The target is a toprim domain-containing protein from Bacteroides, and the sequence used here may be one domain of it.

Target sequence: MDRRQSSVLVFEGFMDYLSYLALKKGQAVPDCVVLNSVANLPKAVDILRSYGQVCCFLDNDEAGRKAVEDIGRQCEKVIDKAVHYLPHKDLNEFLQERIKSSLADRTKLGQACG

Starting binder, an antibody Fv with heavy chain (H:) and light chain (L:), each numbered sequentially from its own first residue: VH: QVQLQQPGAELVKPGASVKLSCKASGYTFTKYSMNWVKQRPGQGLEWIGNVYVINGSTNYNEKFKNKATLTVDTSSSTAYMQLSSLTSDDSAFYYCVRGDYAGLPYWGQGTLVTVSA VL: EIVMTQAAPSVPVTPGESVSISCRSSKSLNFLDLFDLLNWFLQRPGQSPQLLIYRASNRFSGVPDRFSGSGSETAFTLRTSRVEAEDVGVYYCMQSDEYPYTFGSGTKLELK

Structure prediction before any mutation:
């Protein structure tokens, strides 16, 4: 069995990881690594190297961008997912705004149906 | 109001380099990516790469890795793309495009680069 | 790299008709079971591309409500319900899920 064929998701914060798990509602998920700070990246790199692909959900700040670069220098295939929640700082902030926006849209749609 | 201002045209000789500018206004420059897209006249669209303005990190389409160099100057809210070793295949419109969760929502008007002896 | 396919290079249309334009991706564009990272653009003659639809089904600001997007995973459709003269141009789909971002080859909407 070749672990290089599997993916790992990397989250910067524990709340980002919990938000992801809540969205998946018990569905099968890839292995996940939570850094809890980009300062912990050196301890995680050997684990990350054991996967064929690393999907990064790090913060949209200077430290998070640097961490993605560092992972890219040490791992074979890195996919940066943080662009999908720009300009929000992190995945959790984006998902919270999406929930608030969805509730507001439901209200507007109900009113507009008149 | 988001605006991306590009010069309209550049005429350059084969073998030379050109540095295209994209002046951004109407938003917080450092919070978004800046992307570049090529379009040969009458043809389709190719993504060249982007830069994360916050720290200058770049991602390149492999096809353009040895052709294009992307940089930013945060003090002037300006993104740049340098094209090197120009050939007639580089004659095209080049757009700068602000990137966010909506993909590529805001486009400059493009700079027409003409490579002619 | 993700290949985007627009099978129809052109679609002739009479003003007032409804029309659909299709796009397929070589890989699922789904993001976290929330939306699909598929975008639609219109390029009118002599203009830069204009975003119409993002995340498969969301109309961008200022886009007329006659435009709508649907589909998920690998198959997507752009519809316009009452084609107007200003809708003439080339329609491109684009995936923004993975680098490099890739575009379909375009579908030209032409007046009959």
């Amino acid at each position: 069995m070749d672990r290089r064929q599997s993916s790992v998701l990397v989250f910067e914060g524990f709340m980002d990881y919990l938000s992801y798990l809540a969205l998946k509602k018990g569905q099968a998920v890839p292995d996940c690594v939570v850094l809890n700070s980009v300062a912990n990246l050196p301890k995680a790199v050997d684990i990350l190297r054991s996967y064929g692909q690393v999907c990064c959900f790090l913060d949209n700040d200077e430290a998070g961008r640097k961490a993605v670069e560092d992972i890219g220098r040490q791992c074979e295939k890195v996919i940066d997912k943080a662009v999908h929640y720009l300009p929000h700082k992190d995945l959790n902030e984006f998902l919270q705004e999406r929930i608030k926006s969805s509730l507001a849209d439901r209200t507007k749609l109900g009113q507009a149906c008149g | 109001q988001v605006q991306l201002q590009q010069p309209g045209a550049e005429l350059v000789k084969p073998g030379a380099s050109v540095k295209l500018s994209c002046k951004a206004s109407g938003y917080t420059f450092t919070k978004y990516s800046m992307n570049w897209v090529k379009q040969r006249p009458g043809q389709g669209l190719e993504w060249i790469g982007n830069v994360y303005v916050i720290n200058g990190s770049t991602n390149y389409n492999e096809k353009f890795k040895n052709k294009a160099t992307l940089t930013v100057d945060t003090s002037s809210s300006t993104a740049y793309m340098q094209l090197s070793s120009l050939t007639s295949d580089d004659s095209a419109f080049y757009y700068c495009v602000r990137g966010d969760y909506a993909g590529l929502p805001y486009w400059g008007q493009g700079t027409l680069v003409t490579v002619s002896a | 790299e993700i290949v985007m396919t627009q099978a129809a290079p052109s679609v002739p249309v009479t003003p007032g008709e409804s029309v659909s334009i299709s796009c397929r991706s070589s890989k699922s564009l789904n993001f976290l079971d929330l939306f699909d990272l598929l975008n639609w653009f219109l390029q009118r003659p002599g203009q830069s591309p204009q975003l119409l639809i993002y995340r498969a089904s969301n109309r961008f600001s200022g886009v007329p409500d006659r435009f709508s997007g649907s589909g998920s995973e690998t198959a997507f459709t752009l519809r316009t319900s009452r084609v107007e003269a200003e809708d003439v141009g080339v329609y491109y789909c684009m995936q923004s899920d993975e680098y490099p971002y890739t575009f379909g080859s375009g579908t030209k909407l032409e007046l009959k």

Every structure and every binding outcome described here is computed by a model; none has been measured.

The first mutation is L:leucine 32 to isoleucine, in CDR-L1. L:Leu32 packs against target Tyr20, Phe57 and Leu91, a greasy and partly aromatic patch. The change keeps the side chain's size and nonpolar character but moves its branch point next to the backbone. If L:leucine 32 to isoleucine is applied to the binder, binding is predicted to go down, and the starting binder remains the working design. The model does not settle on a trustworthy placement for the isoleucine, so its contacts cannot be read. A likely reason is that the patch is sensitive to side-chain shape as well as to greasiness.

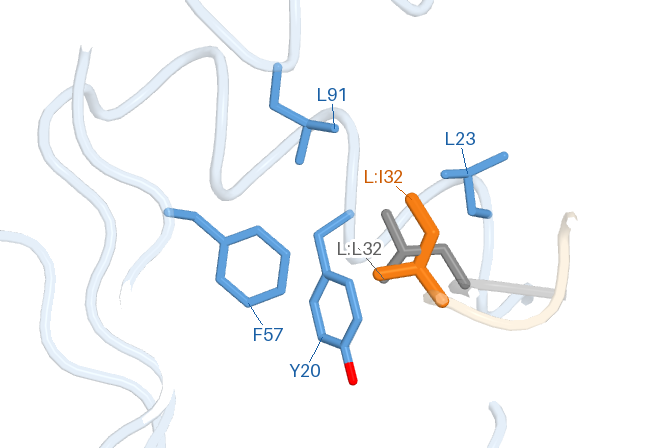
Close-up of L:leucine 32 to isoleucine, old side chain gray and new one orange, with target Tyr20, Leu23, Phe57 and Leu91 in blue. Each close-up shows one of several predicted models, with close polar atoms joined by dashes; the description keeps to bonds found in a majority of the models.

The next mutant carries two mutations: H:tyrosine 32 to histidine in CDR-H1 and L:tyrosine 99 to tryptophan in CDR-L3. H:Tyr32 lies against target Pro87, while L:Tyr99 only grazes target Val83. After these two mutations, the predicted affinity for the target is lower, and the working design is unchanged. Neither new side chain has a reliable modelled position. Histidine offers a smaller, more polar ring to a proline, which may cost some packing, but the pair was tested together and the loss cannot be assigned to either mutation.

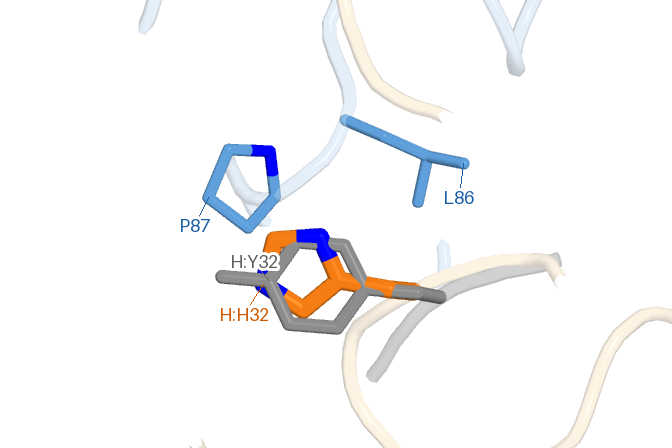
Close-up of H:tyrosine 32 to histidine, with target Leu86 and Pro87 drawn.

H:glycine 99 to phenylalanine places a large aromatic ring in CDR-H3 where there was no side chain at all. H:Gly99 makes only slight contact with target Leu86. The predicted verdict on H:glycine 99 to phenylalanine is reduced binding, so the mutation is not kept. The model gives no dependable view of where the ring goes. The probable difficulty is bulk, since a residue with no side chain can occupy a space that phenylalanine cannot.

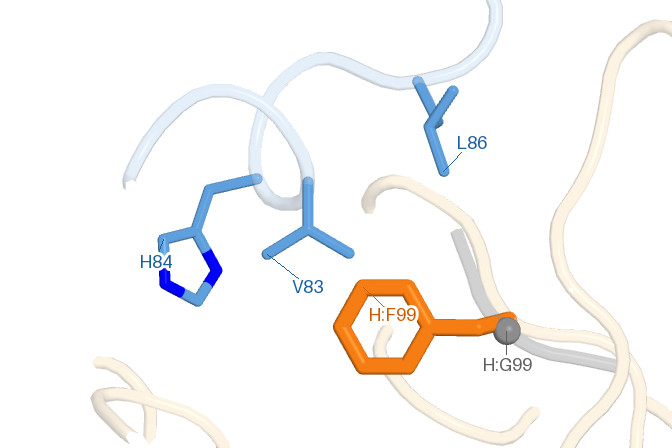
Close-up of H:glycine 99 to phenylalanine, with target Val83, His84 and Leu86 drawn.

Two mutations come together in the next mutant: H:tyrosine 101 to lysine in CDR-H3 and L:leucine 37 to proline in CDR-L1. H:Tyr101 packs on target Pro87 and Phe94, and its backbone hydrogen-bonds with the backbone of target Leu86. L:Leu37 packs on target His84. In this double mutant, the modelled interaction with the target is strengthened, and both mutations enter the working design. H:Lys101 keeps the backbone hydrogen bond, packs on target His84, Tyr85, His88 and Phe94, and adds a hydrogen bond to His88. L:Pro37 still packs on His84. Elsewhere, H:Ile54 loses target Glu62 and H:Asp100 loses Leu86, while the backbone of L:Asp97 gains a hydrogen bond to Lys81. Lysine's long, flexible, polar-tipped chain plausibly accounts for the wider set of contacts at position 101, though the gain belongs to the pair.

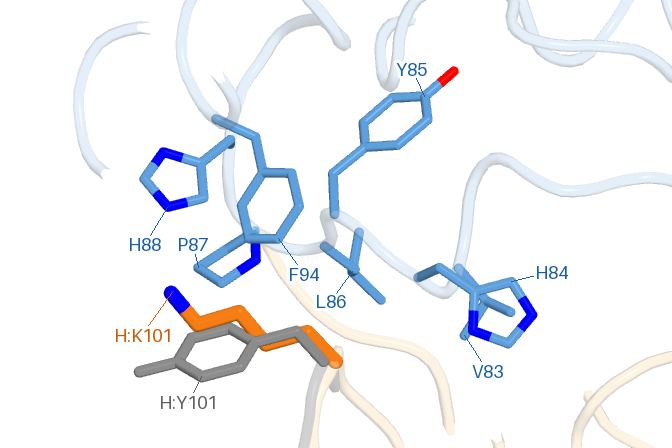
Close-up of H:tyrosine 101 to lysine, with target Val83, His84, Tyr85, Leu86, Pro87, His88 and Phe94 drawn.

The following mutant combines H:glycine 99 to proline, in CDR-H3, with L:lysine 27 to histidine, in CDR-L1. H:Gly99 still only brushes target Leu86, and L:Lys27 sits near target Lys77, a like charge. Relative to the working design, the two mutations together make the predicted interaction with the target weaker, and neither is carried forward. H:Pro99 packs on target Val83, and L:His27 has no lasting contact. H:Ile54 regains Glu62 and packs on Arg65, and L:Glu98 forms a salt bridge with Lys77, but H:Lys101 loses Tyr85. With more contacts gained than lost, the contact pattern does not explain the weaker result.

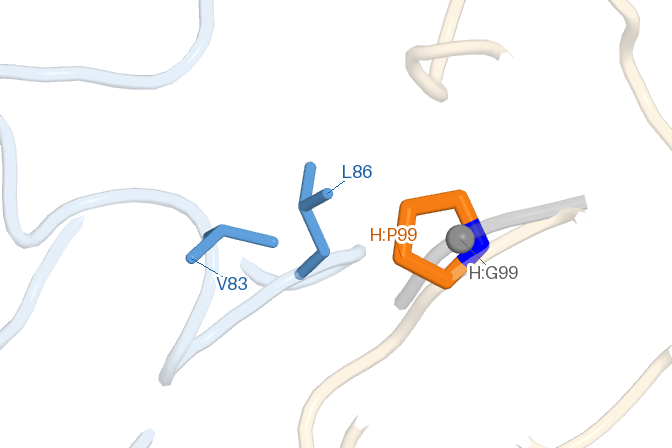
Close-up of H:glycine 99 to proline, with target Val83 and Leu86 drawn.

H:tyrosine 32 to lysine is paired with L:glutamate 98 to aspartate. In the working design, H:Tyr32 packs on target Pro87, and L:Glu98, in CDR-L3, lightly meets target Ile79. If both mutations are applied to the binder, binding is predicted to go down by a large margin, and the working design stands. The model leaves both new residues without a dependable placement. Lysine lacks the aromatic ring that tyrosine sets against the proline, which may contribute, but the two mutations are not separated.

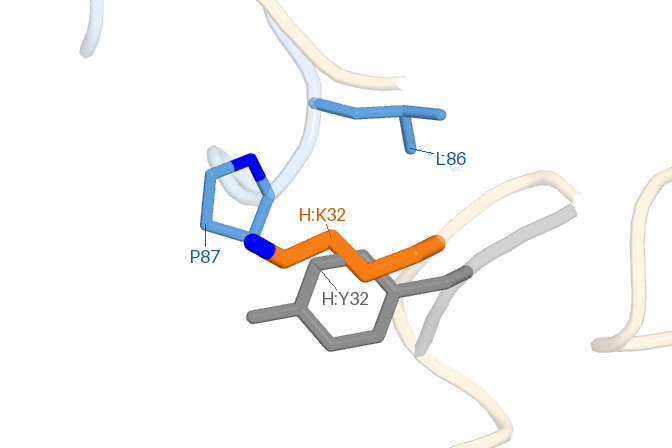
Close-up of H:tyrosine 32 to lysine, with target Leu86 and Pro87 drawn.

Next come two light-chain mutations, L:phenylalanine 35 to leucine in CDR-L1 and L:serine 96 to glycine in CDR-L3. L:Phe35 packs on target Phe94, and the backbone of L:Ser96 hydrogen-bonds to target His84. After the two mutations, the computed affinity for the target is lower, and the working design does not change. L:Gly96 keeps its backbone hydrogen bond, whereas L:Leu35 no longer holds a steady contact. H:Tyr52 and H:Asp100 both gain packing on Leu86. The smaller, non-aromatic leucine probably serves less well beside Phe94, although glycine's effect was not tested alone.

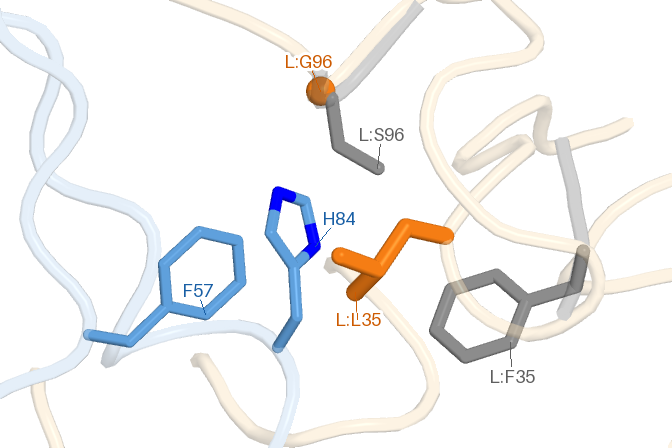
Close-up of L:phenylalanine 35 to leucine and L:serine 96 to glycine, with the old binder laid onto the new pose and target Phe57 and His84 drawn.

H:tyrosine 52 to aspartate changes CDR-H2, where the tyrosine packs on target Arg65. The mutation trades a large ring for a short, negatively charged side chain opposite a positive one. The predicted verdict on H:tyrosine 52 to aspartate is greatly reduced binding, and the tyrosine stays. The aspartate has no trustworthy modelled position. The likeliest cost is the lost ring, which the attraction between opposite charges does not appear to repay.

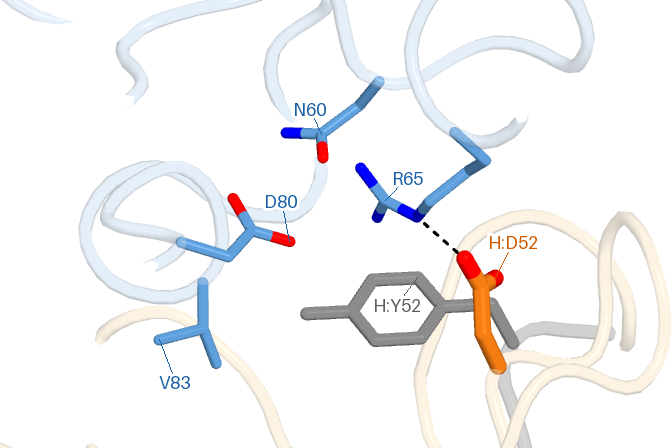
Close-up of H:tyrosine 52 to aspartate, with target Asn60, Arg65, Asp80 and Val83 drawn.

A further mutant joins H:tyrosine 52 to glutamate with L:phenylalanine 31 to leucine. H:Tyr52 packs on target Arg65, and L:Phe31, in CDR-L1, packs on target Phe57, Lys81 and His84. In this double mutant, the modelled interaction with the target is weakened severely, and the working design is kept. Neither replacement is placed with any certainty. Both mutations remove an aromatic ring, which may be the shared cause, but their separate shares are unknown.

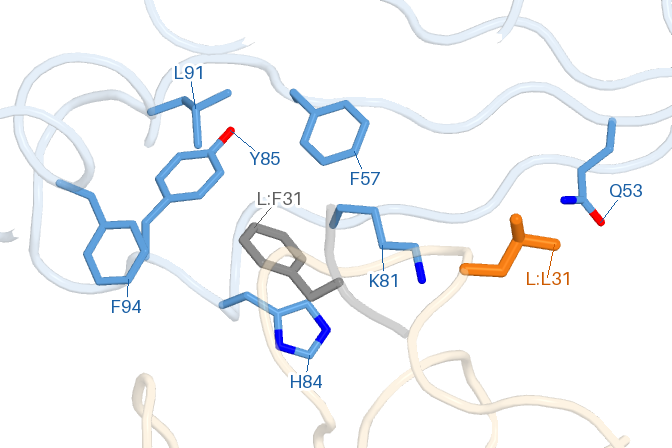
Close-up of L:phenylalanine 31 to leucine, laid onto the earlier design's pose, with target Gln53, Phe57, Lys81, His84, Tyr85, Leu91 and Phe94 drawn.

H:tyrosine 52 to histidine is combined with H:aspartate 100 to arginine in CDR-H3. H:Tyr52 packs on target Arg65, and H:Asp100 makes slight contact with target Val83 and Leu86. Relative to the working design, this pair makes the predicted interaction with the target far weaker, and both mutations are dropped. The positions of the new side chains cannot be relied on. Histidine is aromatic but smaller and more polar than tyrosine, so it may fill the site poorly; the arginine could equally be at fault.

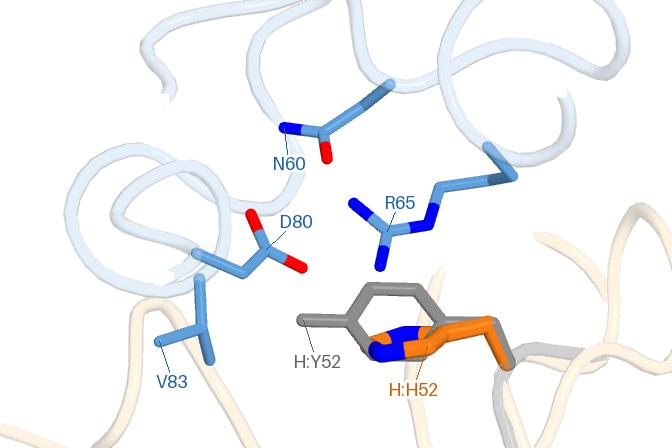
Close-up of H:tyrosine 52 to histidine, laid onto the earlier design's pose, with target Asn60, Arg65, Asp80 and Val83 drawn.

Two CDR-H2 mutations are now made together: H:tyrosine 52 to phenylalanine and H:asparagine 55 to alanine. Both original residues pack on target Arg65. If the two are applied to the binder, binding is predicted to go up, and both join the working design. H:Phe52 keeps Arg65 and also packs on target Ala82, Val83 and Leu86. H:Ala55 packs on Glu62 and Arg65, and H:Asp100 gains Leu86. Phenylalanine keeps the full-sized ring but drops the polar hydroxyl, which plausibly suits these nonpolar neighbors. The alanine's share remains unresolved.

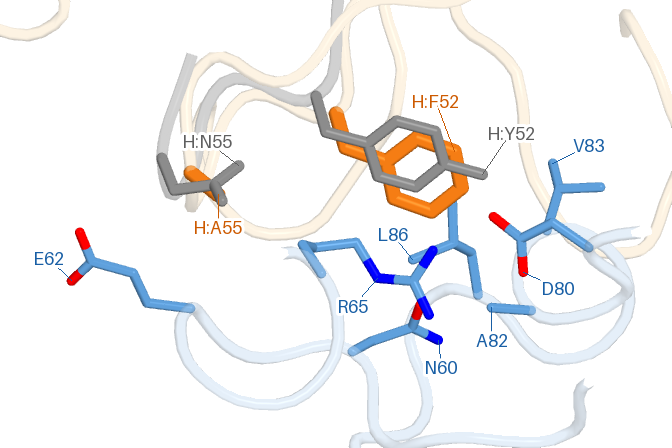
Close-up of H:tyrosine 52 to phenylalanine and H:asparagine 55 to alanine, with target Asn60, Glu62, Arg65, Asp80, Ala82, Val83 and Leu86 drawn.

H:serine 57 to threonine, also in CDR-H2, adds a methyl group while keeping the hydroxyl. H:Ser57 lightly touches target Arg65 and Glu69. After H:serine 57 to threonine, the predicted affinity for the target is higher, and the threonine is carried forward. It packs on target Lys66 and Glu69. H:Ile54 gains Glu62, H:Ala55 gains Lys66 and L:Leu32 gains Leu23, while H:Asp100 loses Leu86 and the backbones of L:Ser96 and L:Asp97 lose their hydrogen bonds to His84 and Lys81. The extra methyl group probably gives the side chain more surface to pack with.

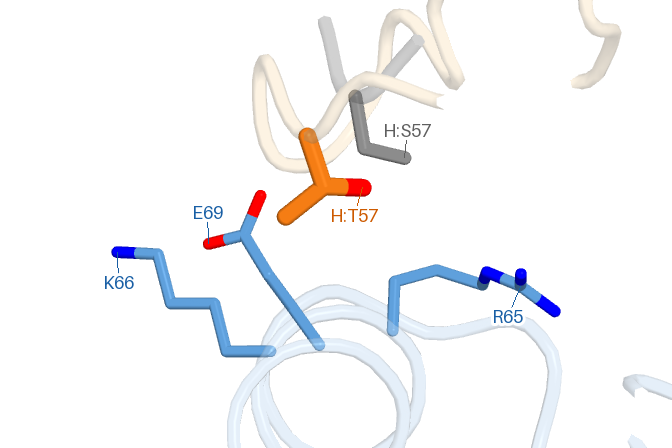
Close-up of H:serine 57 to threonine, with target Arg65, Lys66 and Glu69 drawn.

H:valine 53 to proline alters a CDR-H2 residue that has no steady contact with the target. The predicted verdict on H:valine 53 to proline is improved binding, and the working design takes it up. H:Pro53 does not touch the target steadily either. Nearby, the backbone of H:Thr58 gains a hydrogen bond to target Glu69; farther off, H:Lys101 packs on His84 and L:Tyr99 hydrogen-bonds to Asp80. H:Phe52 loses Leu86 and H:Ala55 loses Arg65. Any benefit must be indirect, perhaps through proline's restricted backbone, but the contacts do not prove it.

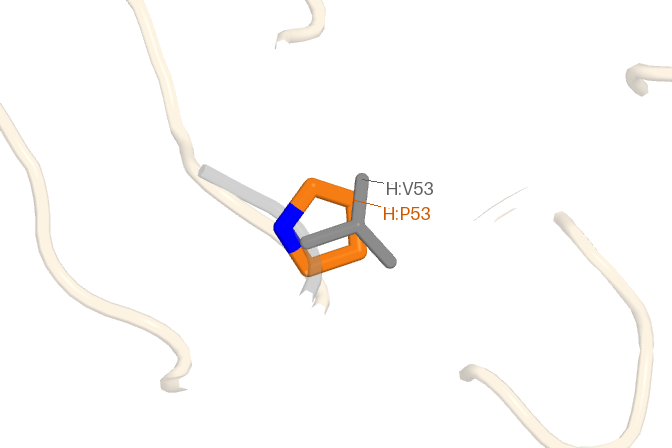
Close-up of H:valine 53 to proline, where no target residue is close enough to be drawn.

H:tyrosine 32 to arginine is tested with L:serine 96 to leucine. H:Tyr32 packs on target Pro87, and L:Ser96 just reaches target His84. In this double mutant, the modelled interaction with the target is weakened by a wide margin, and neither mutation is adopted. H:Arg32 still packs on Pro87, and the backbone of L:Leu96 hydrogen-bonds to His84. The side chain of L:Arg55 gains a hydrogen bond to the backbone of His84, and the backbone of L:Asp97 gains one to Lys81. Against that, H:Thr58 loses its backbone bond to Glu69, H:Lys101 loses His88 and L:Leu32 loses Leu23. These losses may contribute, but the mixed contacts do not account for so large a drop.

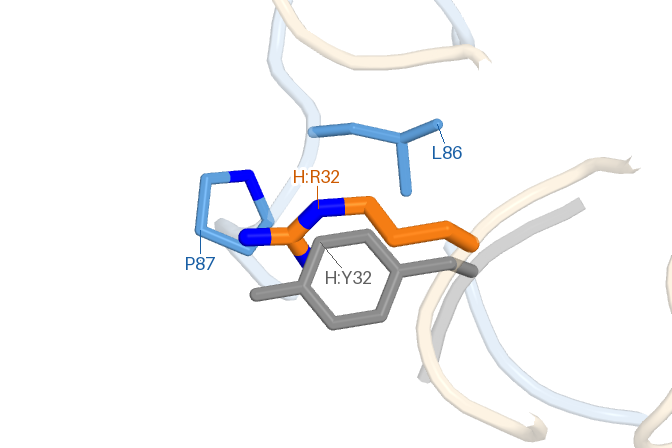
Close-up of H:tyrosine 32 to arginine, with target Leu86 and Pro87 drawn.

The best design overall is therefore the one completed by H:valine 53 to proline. It also carries H:Phe52, H:Ala55, H:Thr57, H:Lys101 and L:Pro37, and it is predicted to bind far better than the starting binder.

Final design: VH: QVQLQQPGAELVKPGASVKLSCKASGYTFTKYSMNWVKQRPGQGLEWIGNVFPIAGTTNYNEKFKNKATLTVDTSSSTAYMQLSSLTSDDSAFYYCVRGDKAGLPYWGQGTLVTVSA VL: EIVMTQAAPSVPVTPGESVSISCRSSKSLNFLDLFDPLNWFLQRPGQSPQLLIYRASNRFSGVPDRFSGSGSETAFTLRTSRVEAEDVGVYYCMQSDEYPYTFGSGTKLELK

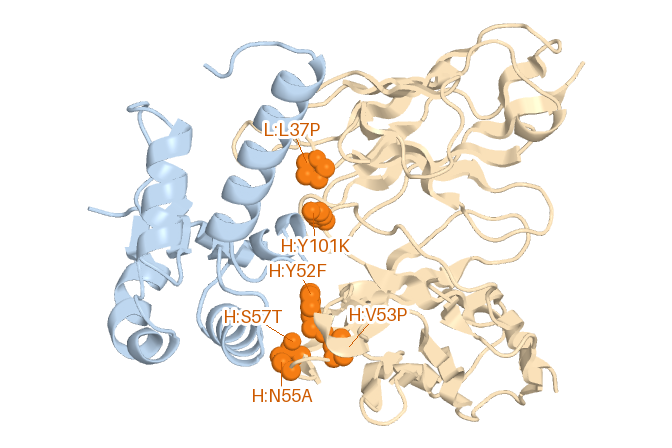
The whole final complex, target pale blue and binder pale orange, with the side chains that differ from the start as orange spheres.

What this target wants, according to the predictions, is a well-fitted greasy core with charge placed selectively around it. In the light chain, position 32 favors leucine, which packs on target Tyr20, Leu23, Phe57 and Leu91; even isoleucine is predicted to be worse. Aromatic residues at L:31 and L:35 also look worth keeping, though their leucine replacements were each tested alongside another mutation. L:Asp33 and L:Asp97 form modelled salt bridges with target Lys24 and Lys81; neither was varied, so keeping them is a sensible default, not a tested rule.

In the heavy chain, position 52 favors a large, nonpolar ring against target Arg65 and Val83. Aspartate alone is predicted to be strongly harmful there, and glutamate and histidine fare as badly in pairs. Position 57 favors threonine over serine beside Lys66 and Glu69, and position 53 favors proline despite having no steady contact of its own. Alanine at 55 and lysine at 101, the latter reaching His84, Tyr85, His88 and Phe94, belong to successful pairs, so their individual worth is less certain.

The predictions advise against phenylalanine at H:99, and proline there did no better in a pair. They also favor keeping tyrosine at H:32 beside Pro87: histidine, lysine and arginine all accompany losses, although never as lone mutations. The arginine case adds a caution, because a side chain can keep its contact while the design as a whole is predicted to bind far less well.